# Swaps in an antibody Fv against a peptidyl-prolyl cis-trans isomerase

The target was a peptidyl-prolyl cis-trans isomerase: MAQVKDGDSVKVHYTGTLEDGTVFDSSREREPLEFTLGSDMLIAGFEKAVVGMGVGDATKVTIPADEAYGQRNDEMVIDVASDQVPEHITPEIGMLLQLESEGGVMEVVITAVKEDGITLDANHPLAGKDLTFEIELVEIV

Starting Fv, with heavy chain (HC) and light chain (LC) each numbered sequentially: VH: QVQLVQSGAEVKKPGSSVKVSCKASGYKFAFDSVSWVRQAPGQGLEWIGGIELYYDSTNYNAKFQGRVTITVDKSTTTAYMELSSLRSEDTAVYFCARSGYGIMKYGMGVWGQGTTVTVSS VL: DIQMTQSPSSLSASVGDRVTITCKASQSIINKLAWYQQKPGKAPKFLIYAASNRASGVPDRFSGSGSGTDFTLTISSLQPEDFATYFCQQYLFYPYTFGQGTKLEIK

The two are predicted to dock like this:
């Protein structure tokens, strides 16, 4: 059985999950991901996990946040008093909002709802998160 | 190898529309945003708009709002930008770009080759 | 909209020189600044994100610094292939905006 080595082109299916089991991306409803090992196109941990696989093999790898979407930046977190929240908005954790200013619009997500206000977060939703991938080798091209 | 491959050059009359395609080939792992940027002859770069696939959120530069529509077909990994009511000042090279290859949402990491759109009477 | 102003608009330098390009934002963009390299007839190439982080495959001679409104791109030892136009870009506020560009010519 052929095994994947550096320089090979491969097709894989993957499912990406967070620590709490949330699926953030999957190729299962799409064409398999095709890439060439050693091309520096993917996270090194993802590529390294594929080395040595045979067709039909599966593996699991966890990518630390520093190598994924990075750490959270606390400067991107804003507290807003209740009287500054538009009346037509019923705040919910996870709600996407747009903050308007002279400089433009910033997309933010509500991360806390308190009696006296809400917390808004402009960090990427995956910032600070380790990413776990389940990878299946479909083909060595 | 990962590339963004755009549709070919277009010559259009004022008042018409153009639809430019941008197909990702070779890699689809972090398809979480697509931007469209144009560059008029001898000019700098101008952001037209983009789509954040994680939120299914589309944002446009107000300069183009009402004239531009950005869409994505996830099954074919193809993004589209349609610009209507074309004017001579819309003559430019139009680029698609993906933010963050794999782990990156910051900035425009992978760019298409560009599509020249010429608007003349 | 955030205005991004680059300095200088153009410069000439010799191979081996240290080159510095600055970018000023009209208001704070924290560290949400990217740098791009563009050669004639080509699409821009991603160099720096979050003001100071090199993109994958970018040589060590490229470095970025700054926060708030003032940012710098430095090429520590200029190589012949570094002839290009360089753009900064903010990505905190929509619309995203670019500096006007700095053309680097190698003697």
């Amino acid at each position: 059985m052929a095994q994947v080595k550096d320089g090979d082109s491969v097709k894989v299916h993957y499912t990406g999950t967070l620590e709490d089991g949330t699926v953030f991306d999957s190729s299962r409803e799409r064409e398999p991901l095709e890439f060439t090992l050693g091309s520096d196109m993917l996270i090194a941990g993802f590529e390294k996990a594929v080395v040595g696989m045979g067709v039909g093999d599966a593996t699991k790898v966890t990518i630390p946040a520093d190598e994924a979407y990075g750490q959270r930046n606390d400067e991107m977190v804003i507290d807003v008093a209740s009287d500054q929240v538009p009346e037509h908005i019923t705040p919910e954790i996870g709600m996407l909002l747009q903050l308007e200013s002279e400089g433009g619009v910033m997309e933010v997500v509500i991360t806390a709802v308190k009696e006296d206000g809400i917390t808004l977060d402009a960090n990427h939703p995956l910032a600070g998160k380790d990413l776990t991938f389940e990878i299946e080798l479909v083909e060595i091209v | 190898q990962v590339q963004l491959v755009q549709s070919g050059a277009e010559v259009k009359k004022p008042g018409s529309s153009v639809k430019v395609s941008c197909k990702a080939s070779g890699y689809k792992f972090a398809f979480d945003s697509v931007s469209w940027v144009r560059q008029a002859p001898g000019q700098g770069l101008e952001w037209i708009g983009g789509i954040e696939l994680y939120y299914d959120s589309t944002n446009y530069n107000a300069k183009f709002q009402g004239r531009v529509t950005i869409t994505v077909d996830k099954s074919t990994t193809t993004a589209y930008m349609e610009l209507s009511s074309l004017r001579s000042e819309d003559t430019a090279v139009y680029f698609c770009a993906r933010s963050g290859y794999g782990i990156m949402k910051y900035g425009m990491g992978v760019w298409g080759q560009g599509t020249t759109v010429t608007v003349s009477s | 909209d955030i205005q991004m102003t680059q300095s200088p608009s153009s410069l000439s330098a010799s191979v081996g020189d240290r080159v510095t390009i600055t970018c000023k934002a009209s208001q704070s963009i924290i560290n949400k600044l990217a740098w791009y390299q563009q050669k004639p007839g080509k699409a821009p190439k991603f160099l720096i994100y979050a003001a100071s982080n090199r993109a994958s495959g970018v040589p060590d001679r490229f470095s970025g610094s700054g926060s708030g409104t003032d940012f710098t791109l430095t090429i520590s030892s200029l190589q012949p292939e570094d002839f290009a136009t360089y753009f900064c870009q903010q990505y905190l506020f929509y619309p995203y905006t670019f500096g006007q560009g700095t053309k680097l010519e190698i003697k």

All structures and effects on binding described here were computed, and none was tested by experiment.

## 1. LC Tyr94 to Lys

Swapping LC Tyr94 to Lys made no appreciable predicted difference, so Tyr stayed. Both residues formed a backbone-to-backbone hydrogen bond with target Val105. Tyr also rested against target Glu107, whereas Lys formed a salt bridge with it, and elsewhere HC Lys28 gained contact with target Glu31. The charge pair may simply have made up for the lost aromatic packing.

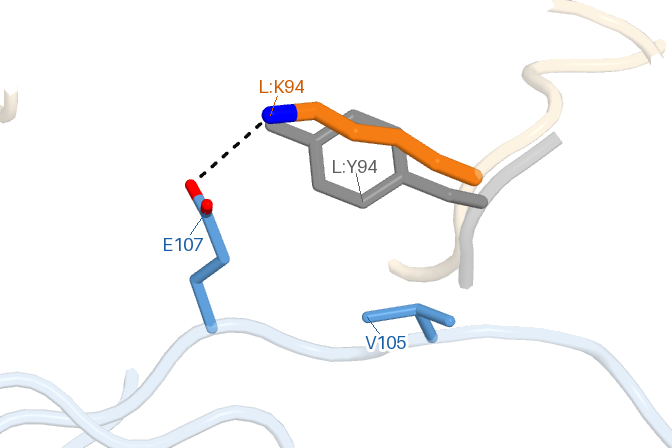
LC Tyr94 to Lys, with the old side chain in gray, the new one in orange, and target Val105 and Glu107 in blue. Throughout, dashed lines are the polar contacts of just the one model drawn; the text counts only contacts that most of the models share.

## 2. LC Gln27 to Lys

The predicted effect of LC Gln27 to Lys was negative. Gln had only grazed target Glu102 and Gly103. A positive charge near that glutamate might look attractive, but the variant could not be placed reliably on the target, and the contacts left the result unexplained.

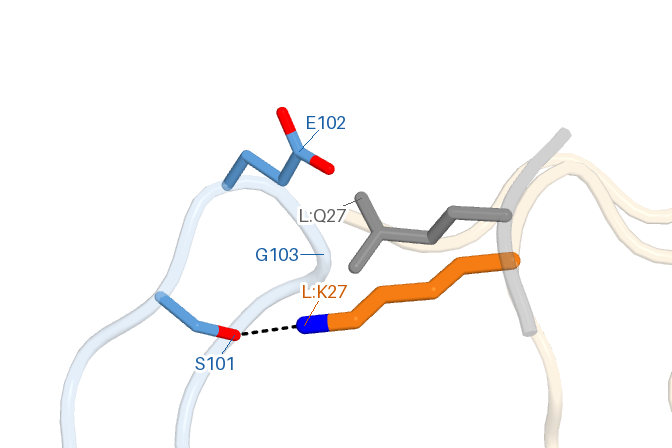
LC Gln27 to Lys, shown with target Ser101, Glu102 and Gly103.

## 3. LC Ile30 to Arg

LC Ile30 to Arg underperformed the starting design in silico. From CDR-L1, Ile had packed against target Glu75 and Met76, while the Arg variant gave no dependable binding geometry. Arg can pair with glutamate, but a long, charged side chain was probably a poor substitute for a compact nonpolar one beside the methionine.

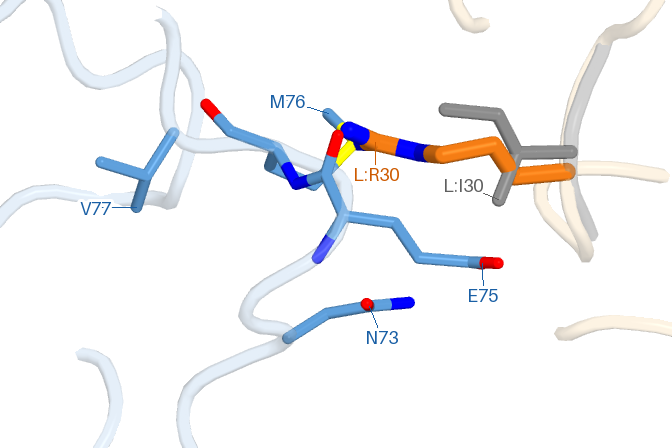
LC Ile30 to Arg, overlaid on the earlier pose with target Asn73, Glu75, Met76 and Val77.

## 4. LC Ile30 to His

Changing LC Ile30 to His was expected to hurt binding. The modeled complex was too uncertain to show what replaced the Ile contacts with target Glu75 and Met76. His, like Arg, is more polar than Ile and differently shaped, which suggested a preference for aliphatic packing here.

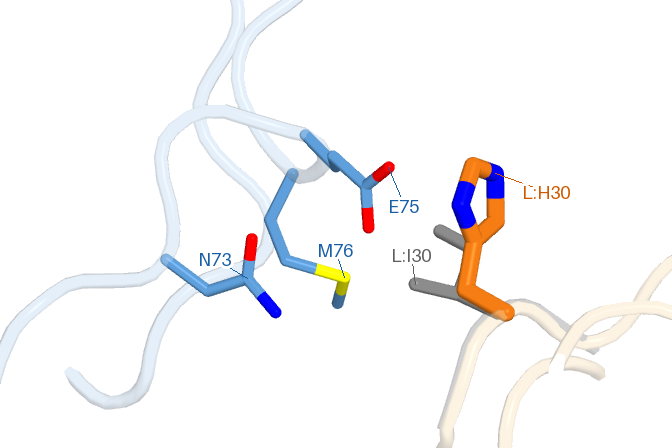
LC Ile30 to His, overlaid on the earlier pose with target Asn73, Glu75 and Met76.

## 5. LC Phe93 to Gly

LC Phe93 to Gly had a negative predicted effect. This CDR-L3 ring had lain across target Gly103, Gly104 and Met106, and without it the placement of the Fv was uncertain. Glycines leave the target backbone accessible to a flat ring, so the swap probably removed useful packing. It may also have loosened the binder's loop.

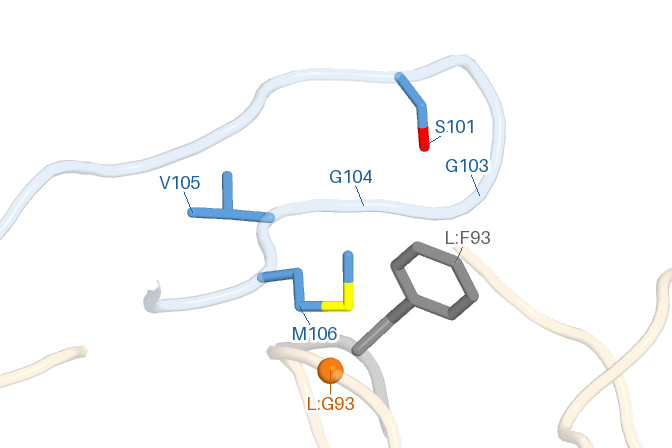
LC Phe93 to Gly, laid onto the earlier pose with target Ser101 and Gly103 through Met106.

## 6. HC Lys105 to Phe

The variant carrying HC Lys105 to Phe underperformed in silico. This CDR-H3 lysine had no persistent target partner in the starting design, and the Phe variant yielded no trustworthy pose. The contacts therefore offered no explanation.

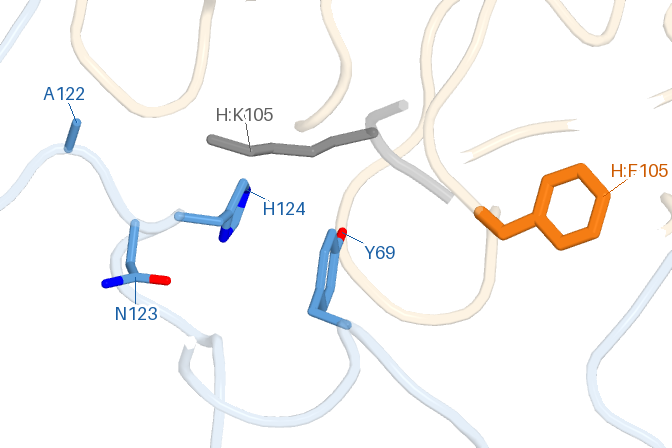
HC Lys105 to Phe, laid onto the earlier pose with target Tyr69, Ala122, Asn123 and His124.

## 7. HC Ser57 to Tyr

For HC Ser57 to Tyr, the predicted effect was negative. The small Ser hydroxyl in CDR-H2 had hydrogen-bonded to target Glu107, and no reliable arrangement emerged with Tyr. Tyr holds its hydroxyl much farther from the backbone, so it may have been unable to make that bond without crowding its neighbors.

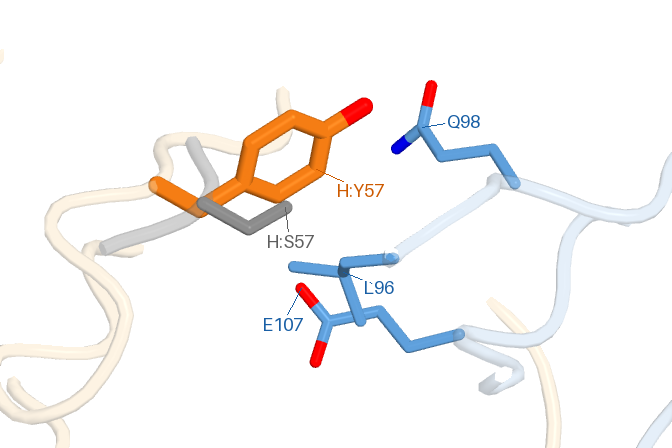
HC Ser57 to Tyr, shown with target Leu96, Gln98 and Glu107.

## 8. HC Ile103 to Phe

The swap of HC Ile103 to Phe was expected to hurt. Ile, in CDR-H3, had made only glancing contact with target Ile43 and Tyr69. A larger hydrophobic group can sometimes fill out such a loose contact, but this variant had no well-defined pose. The ring may have been too bulky for the loop to settle against the target.

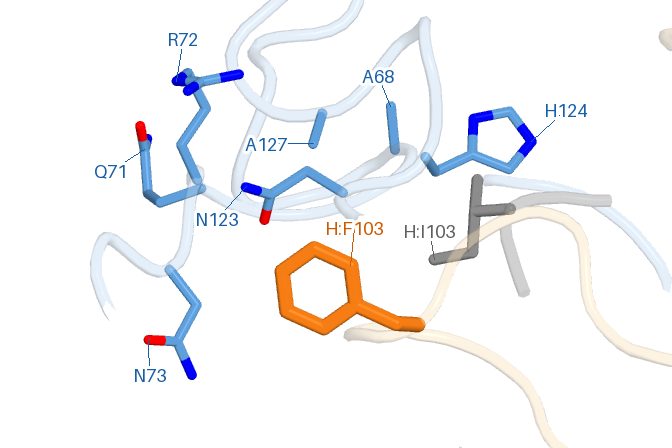
HC Ile103 to Phe, overlaid on the earlier pose with target residues including Ala68, Gln71, Asn123 and His124.

## 9. HC Lys105 to Arg

In silico, HC Lys105 to Arg underperformed the starting design. Lys had no lasting target contact to lose, and the contacts of Arg could not be assigned with confidence. The cause remained unclear, although keeping the positive charge was evidently not enough.

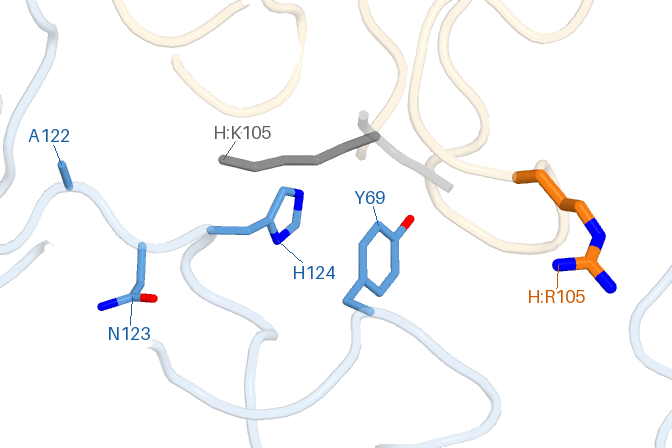
HC Lys105 to Arg, overlaid on the earlier pose with target Tyr69, Ala122, Asn123 and His124.

## 10. LC Phe93 to Gln

The prediction for LC Phe93 to Gln came out negative. The ring that had covered target Gly103, Gly104 and Met106 was gone, and the resulting complex was poorly defined. Together with the Gly variant, this suggested that the position needed a broad nonpolar face, which a flexible amide could not supply.

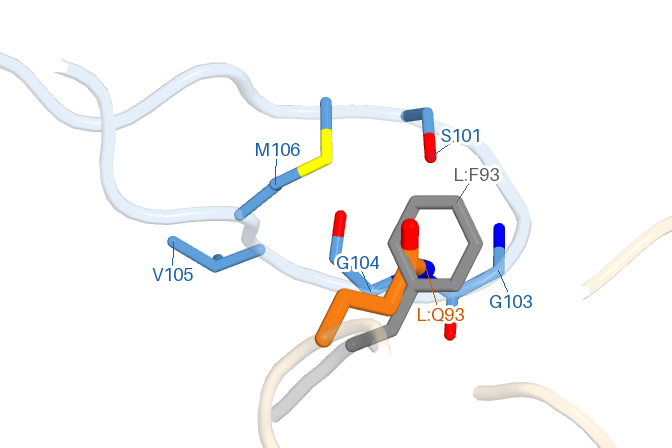
LC Phe93 to Gln, laid onto the earlier pose with target Ser101 and Gly103 through Met106.

## 11. HC Tyr55 to Ser

HC Tyr55 to Ser was expected to hurt, leaving the starting Fv as the best design so far. The CDR-H2 tyrosine had sat on a hydrophobic patch formed by target Leu96, Val109 and Pro125. Ser gave no convincing pose and was probably too short and polar to cover that surface.

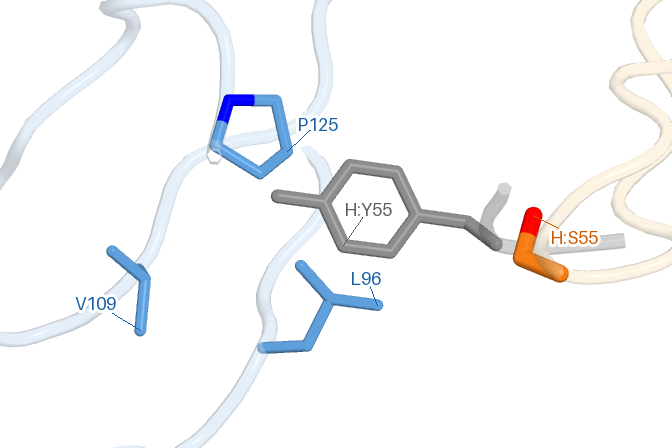
HC Tyr55 to Ser, shown with target Leu96, Val109 and Pro125.

## 12. HC Ile103 to Val

HC Ile103 to Val outperformed the starting design by a wide margin in silico and was carried forward. Where Ile had merely brushed target Ile43 and Tyr69, Val nestled among target Tyr14, Phe46 and Phe133. Its backbone hydrogen-bonded to target Asp25 and to the backbone of target Ile43. Nearby, HC Tyr101 gained packing against target Leu126.

Val is branched like Ile but has one carbon fewer. Given the result with Phe, a plausible reading was that only the smallest of these side chains fitted the aromatic pocket, bringing the loop's backbone close enough to bond.

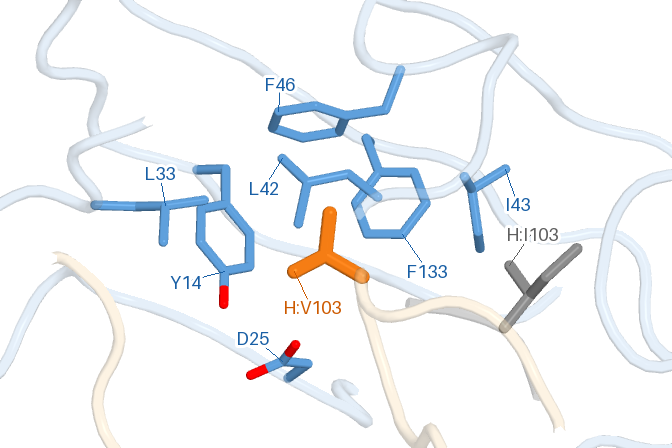
HC Ile103 to Val, with the old binder laid onto the new pose beside target residues including Tyr14, Asp25, Ile43, Phe46 and Phe133.

## 13. HC Glu52 to Arg

Adding HC Glu52 to Arg had a strongly positive predicted effect, and this variant became the best design so far. Glu, in CDR-H2, had scarcely reached target Glu107, whereas Arg formed a salt bridge with it. Replacing a like charge with an opposite one was the likely benefit.

Contacts also changed farther away and may have contributed. HC Tyr27 gained packing against target Glu34 and Phe35, and HC Asp32 gained a hydrogen bond to target His124, while LC Phe93 lost contact with target Gly103.

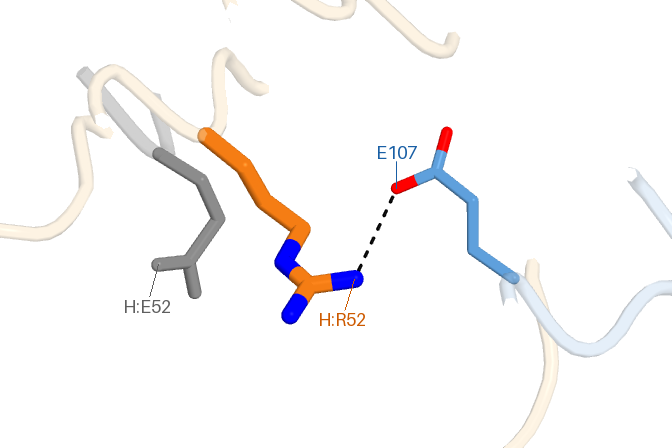
HC Glu52 to Arg, shown with target Glu107.

## 14. HC Lys105 to Phe

With HC Val103 and HC Arg52 in place, HC Lys105 to Phe greatly underperformed the best design so far in silico. By this stage Lys lay against target Asp40, Met41 and Leu42, with a salt bridge to the aspartate and a backbone-to-backbone hydrogen bond with the methionine. Phe instead met target Tyr69 and His124, and the pose moved.

HC Tyr101 lost its hydrogen bond to the backbone of target Phe24 and its packing against target His124 and Leu126. New packing by HC Val110, LC Ser56 and LC Leu92 did not compensate. Lys appeared to anchor CDR-H3 in this design, a role the starting model had not revealed.

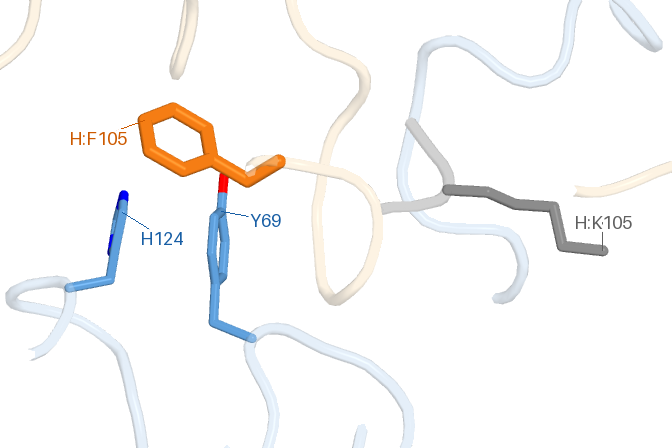
HC Lys105 to Phe, with the old binder laid onto the new pose beside target Tyr69 and His124.

## 15. LC Phe93 to Tyr

The predicted effect of LC Phe93 to Tyr was neutral, and Phe was retained. Either ring lay against target Gly104, Val105 and Met106. Unlike Gly and Gln, Tyr preserved the benzene ring, and its extra hydroxyl seemed to be tolerated without adding anything.

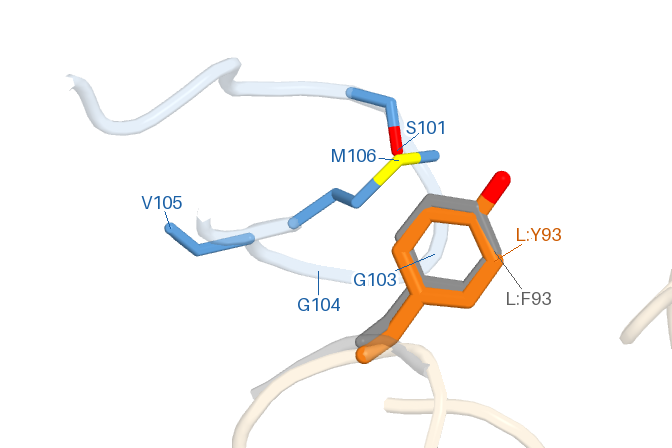
LC Phe93 to Tyr, shown with target Ser101 and Gly103 through Met106.

## 16. LC Ile30 to Tyr

Swapping LC Ile30 to Tyr was expected to hurt substantially, so Ile stayed. Tyr kept the contacts with target Glu75 and Met76 and also reached target Asn73. Elsewhere, HC Tyr101 met target Pro125, HC Val110 met target Met41, and LC Tyr49 hydrogen-bonded to the backbone of target Ala68.

However, HC Tyr27 came away from target Glu34 and Phe35, and HC Asp32 lost its bond to target His124. These were contacts that had arrived with HC Arg52. The larger ring may have nudged the Fv at the heavy chain's expense, consistent with the preference for compact Ile over Arg and His.

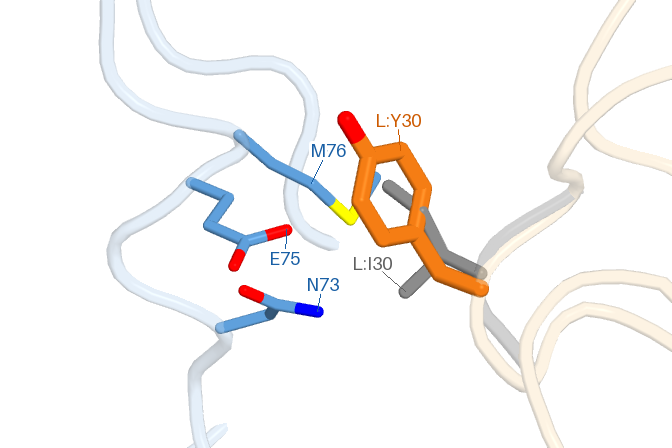
LC Ile30 to Tyr, with the old binder laid onto the new pose beside target Asn73, Glu75 and Met76.

## 17. LC Phe93 to His

LC Phe93 to His had a strongly negative predicted effect and was not kept. Phe had covered target Gly104, Val105 and Met106, whereas His touched target Gly103, Gly104 and Met106, and LC Tyr94 picked up packing against target Val105.

Across the interface, HC Tyr27 lost target Phe35, HC Asp32 lost its bond to target His124, and HC Tyr101 lost its bond to the backbone of target Phe24. Aromaticity alone seemed insufficient, perhaps because the smaller, more polar ring seated the Fv differently.

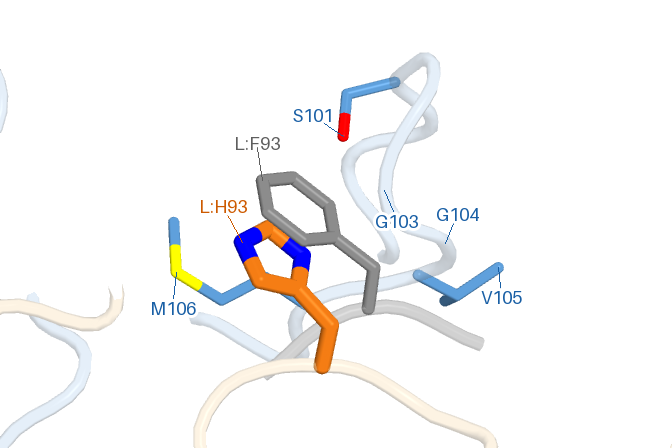
LC Phe93 to His, shown with target Ser101 and Gly103 through Met106.

## The best design overall

The best design combined HC Ile103 to Val with HC Glu52 to Arg and left the light chain unchanged. It far outperformed the starting Fv in silico, and its interface was predicted with confidence.

Final sequences: VH: QVQLVQSGAEVKKPGSSVKVSCKASGYKFAFDSVSWVRQAPGQGLEWIGGIRLYYDSTNYNAKFQGRVTITVDKSTTTAYMELSSLRSEDTAVYFCARSGYGVMKYGMGVWGQGTTVTVSS VL: DIQMTQSPSSLSASVGDRVTITCKASQSIINKLAWYQQKPGKAPKFLIYAASNRASGVPDRFSGSGSGTDFTLTISSLQPEDFATYFCQQYLFYPYTFGQGTKLEIK

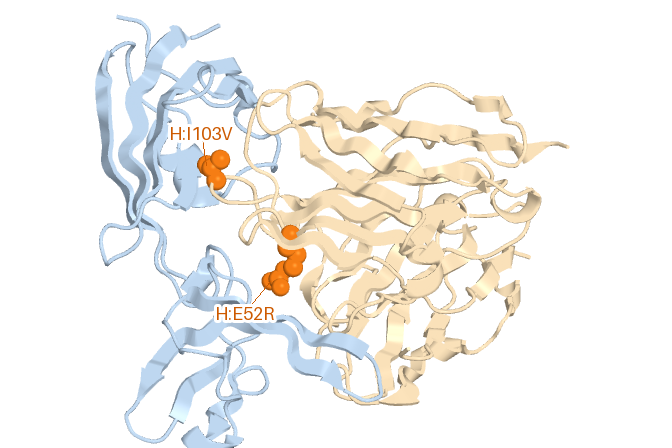
The whole final complex, with the target in pale blue, the binder in pale orange, and the side chains that differ from the start as orange spheres.

## What this target wants from a binder

In CDR-H3, the predictions favored a small, branched hydrophobic residue at HC 103, where Val fitted among target Tyr14, Phe46 and Phe133. They also favored Lys at HC 105, paired with target Asp40. In CDR-H2, they favored Arg at HC 52 and the small hydroxyl of Ser at HC 57, both facing target Glu107, along with Tyr at HC 55 over target Leu96 and Val109.

On the light chain, the models preferred compact, aliphatic Ile at LC 30 against target Glu75 and Met76, and Phe or Tyr at LC 93 across target Gly104 to Met106. LC 94 accepted either Tyr or Lys, both of which kept the backbone bond to target Val105.

The predictions argued against added bulk at HC 103, HC 57 or LC 30, an acid at HC 52, Phe or Arg at HC 105, Lys at LC 27, and loss of the six-membered ring at HC 55 or LC 93. They also favored preserving the contacts of HC Tyr27, Asp32 and Tyr101, since variants that gave up some of these fared much worse even while gaining others.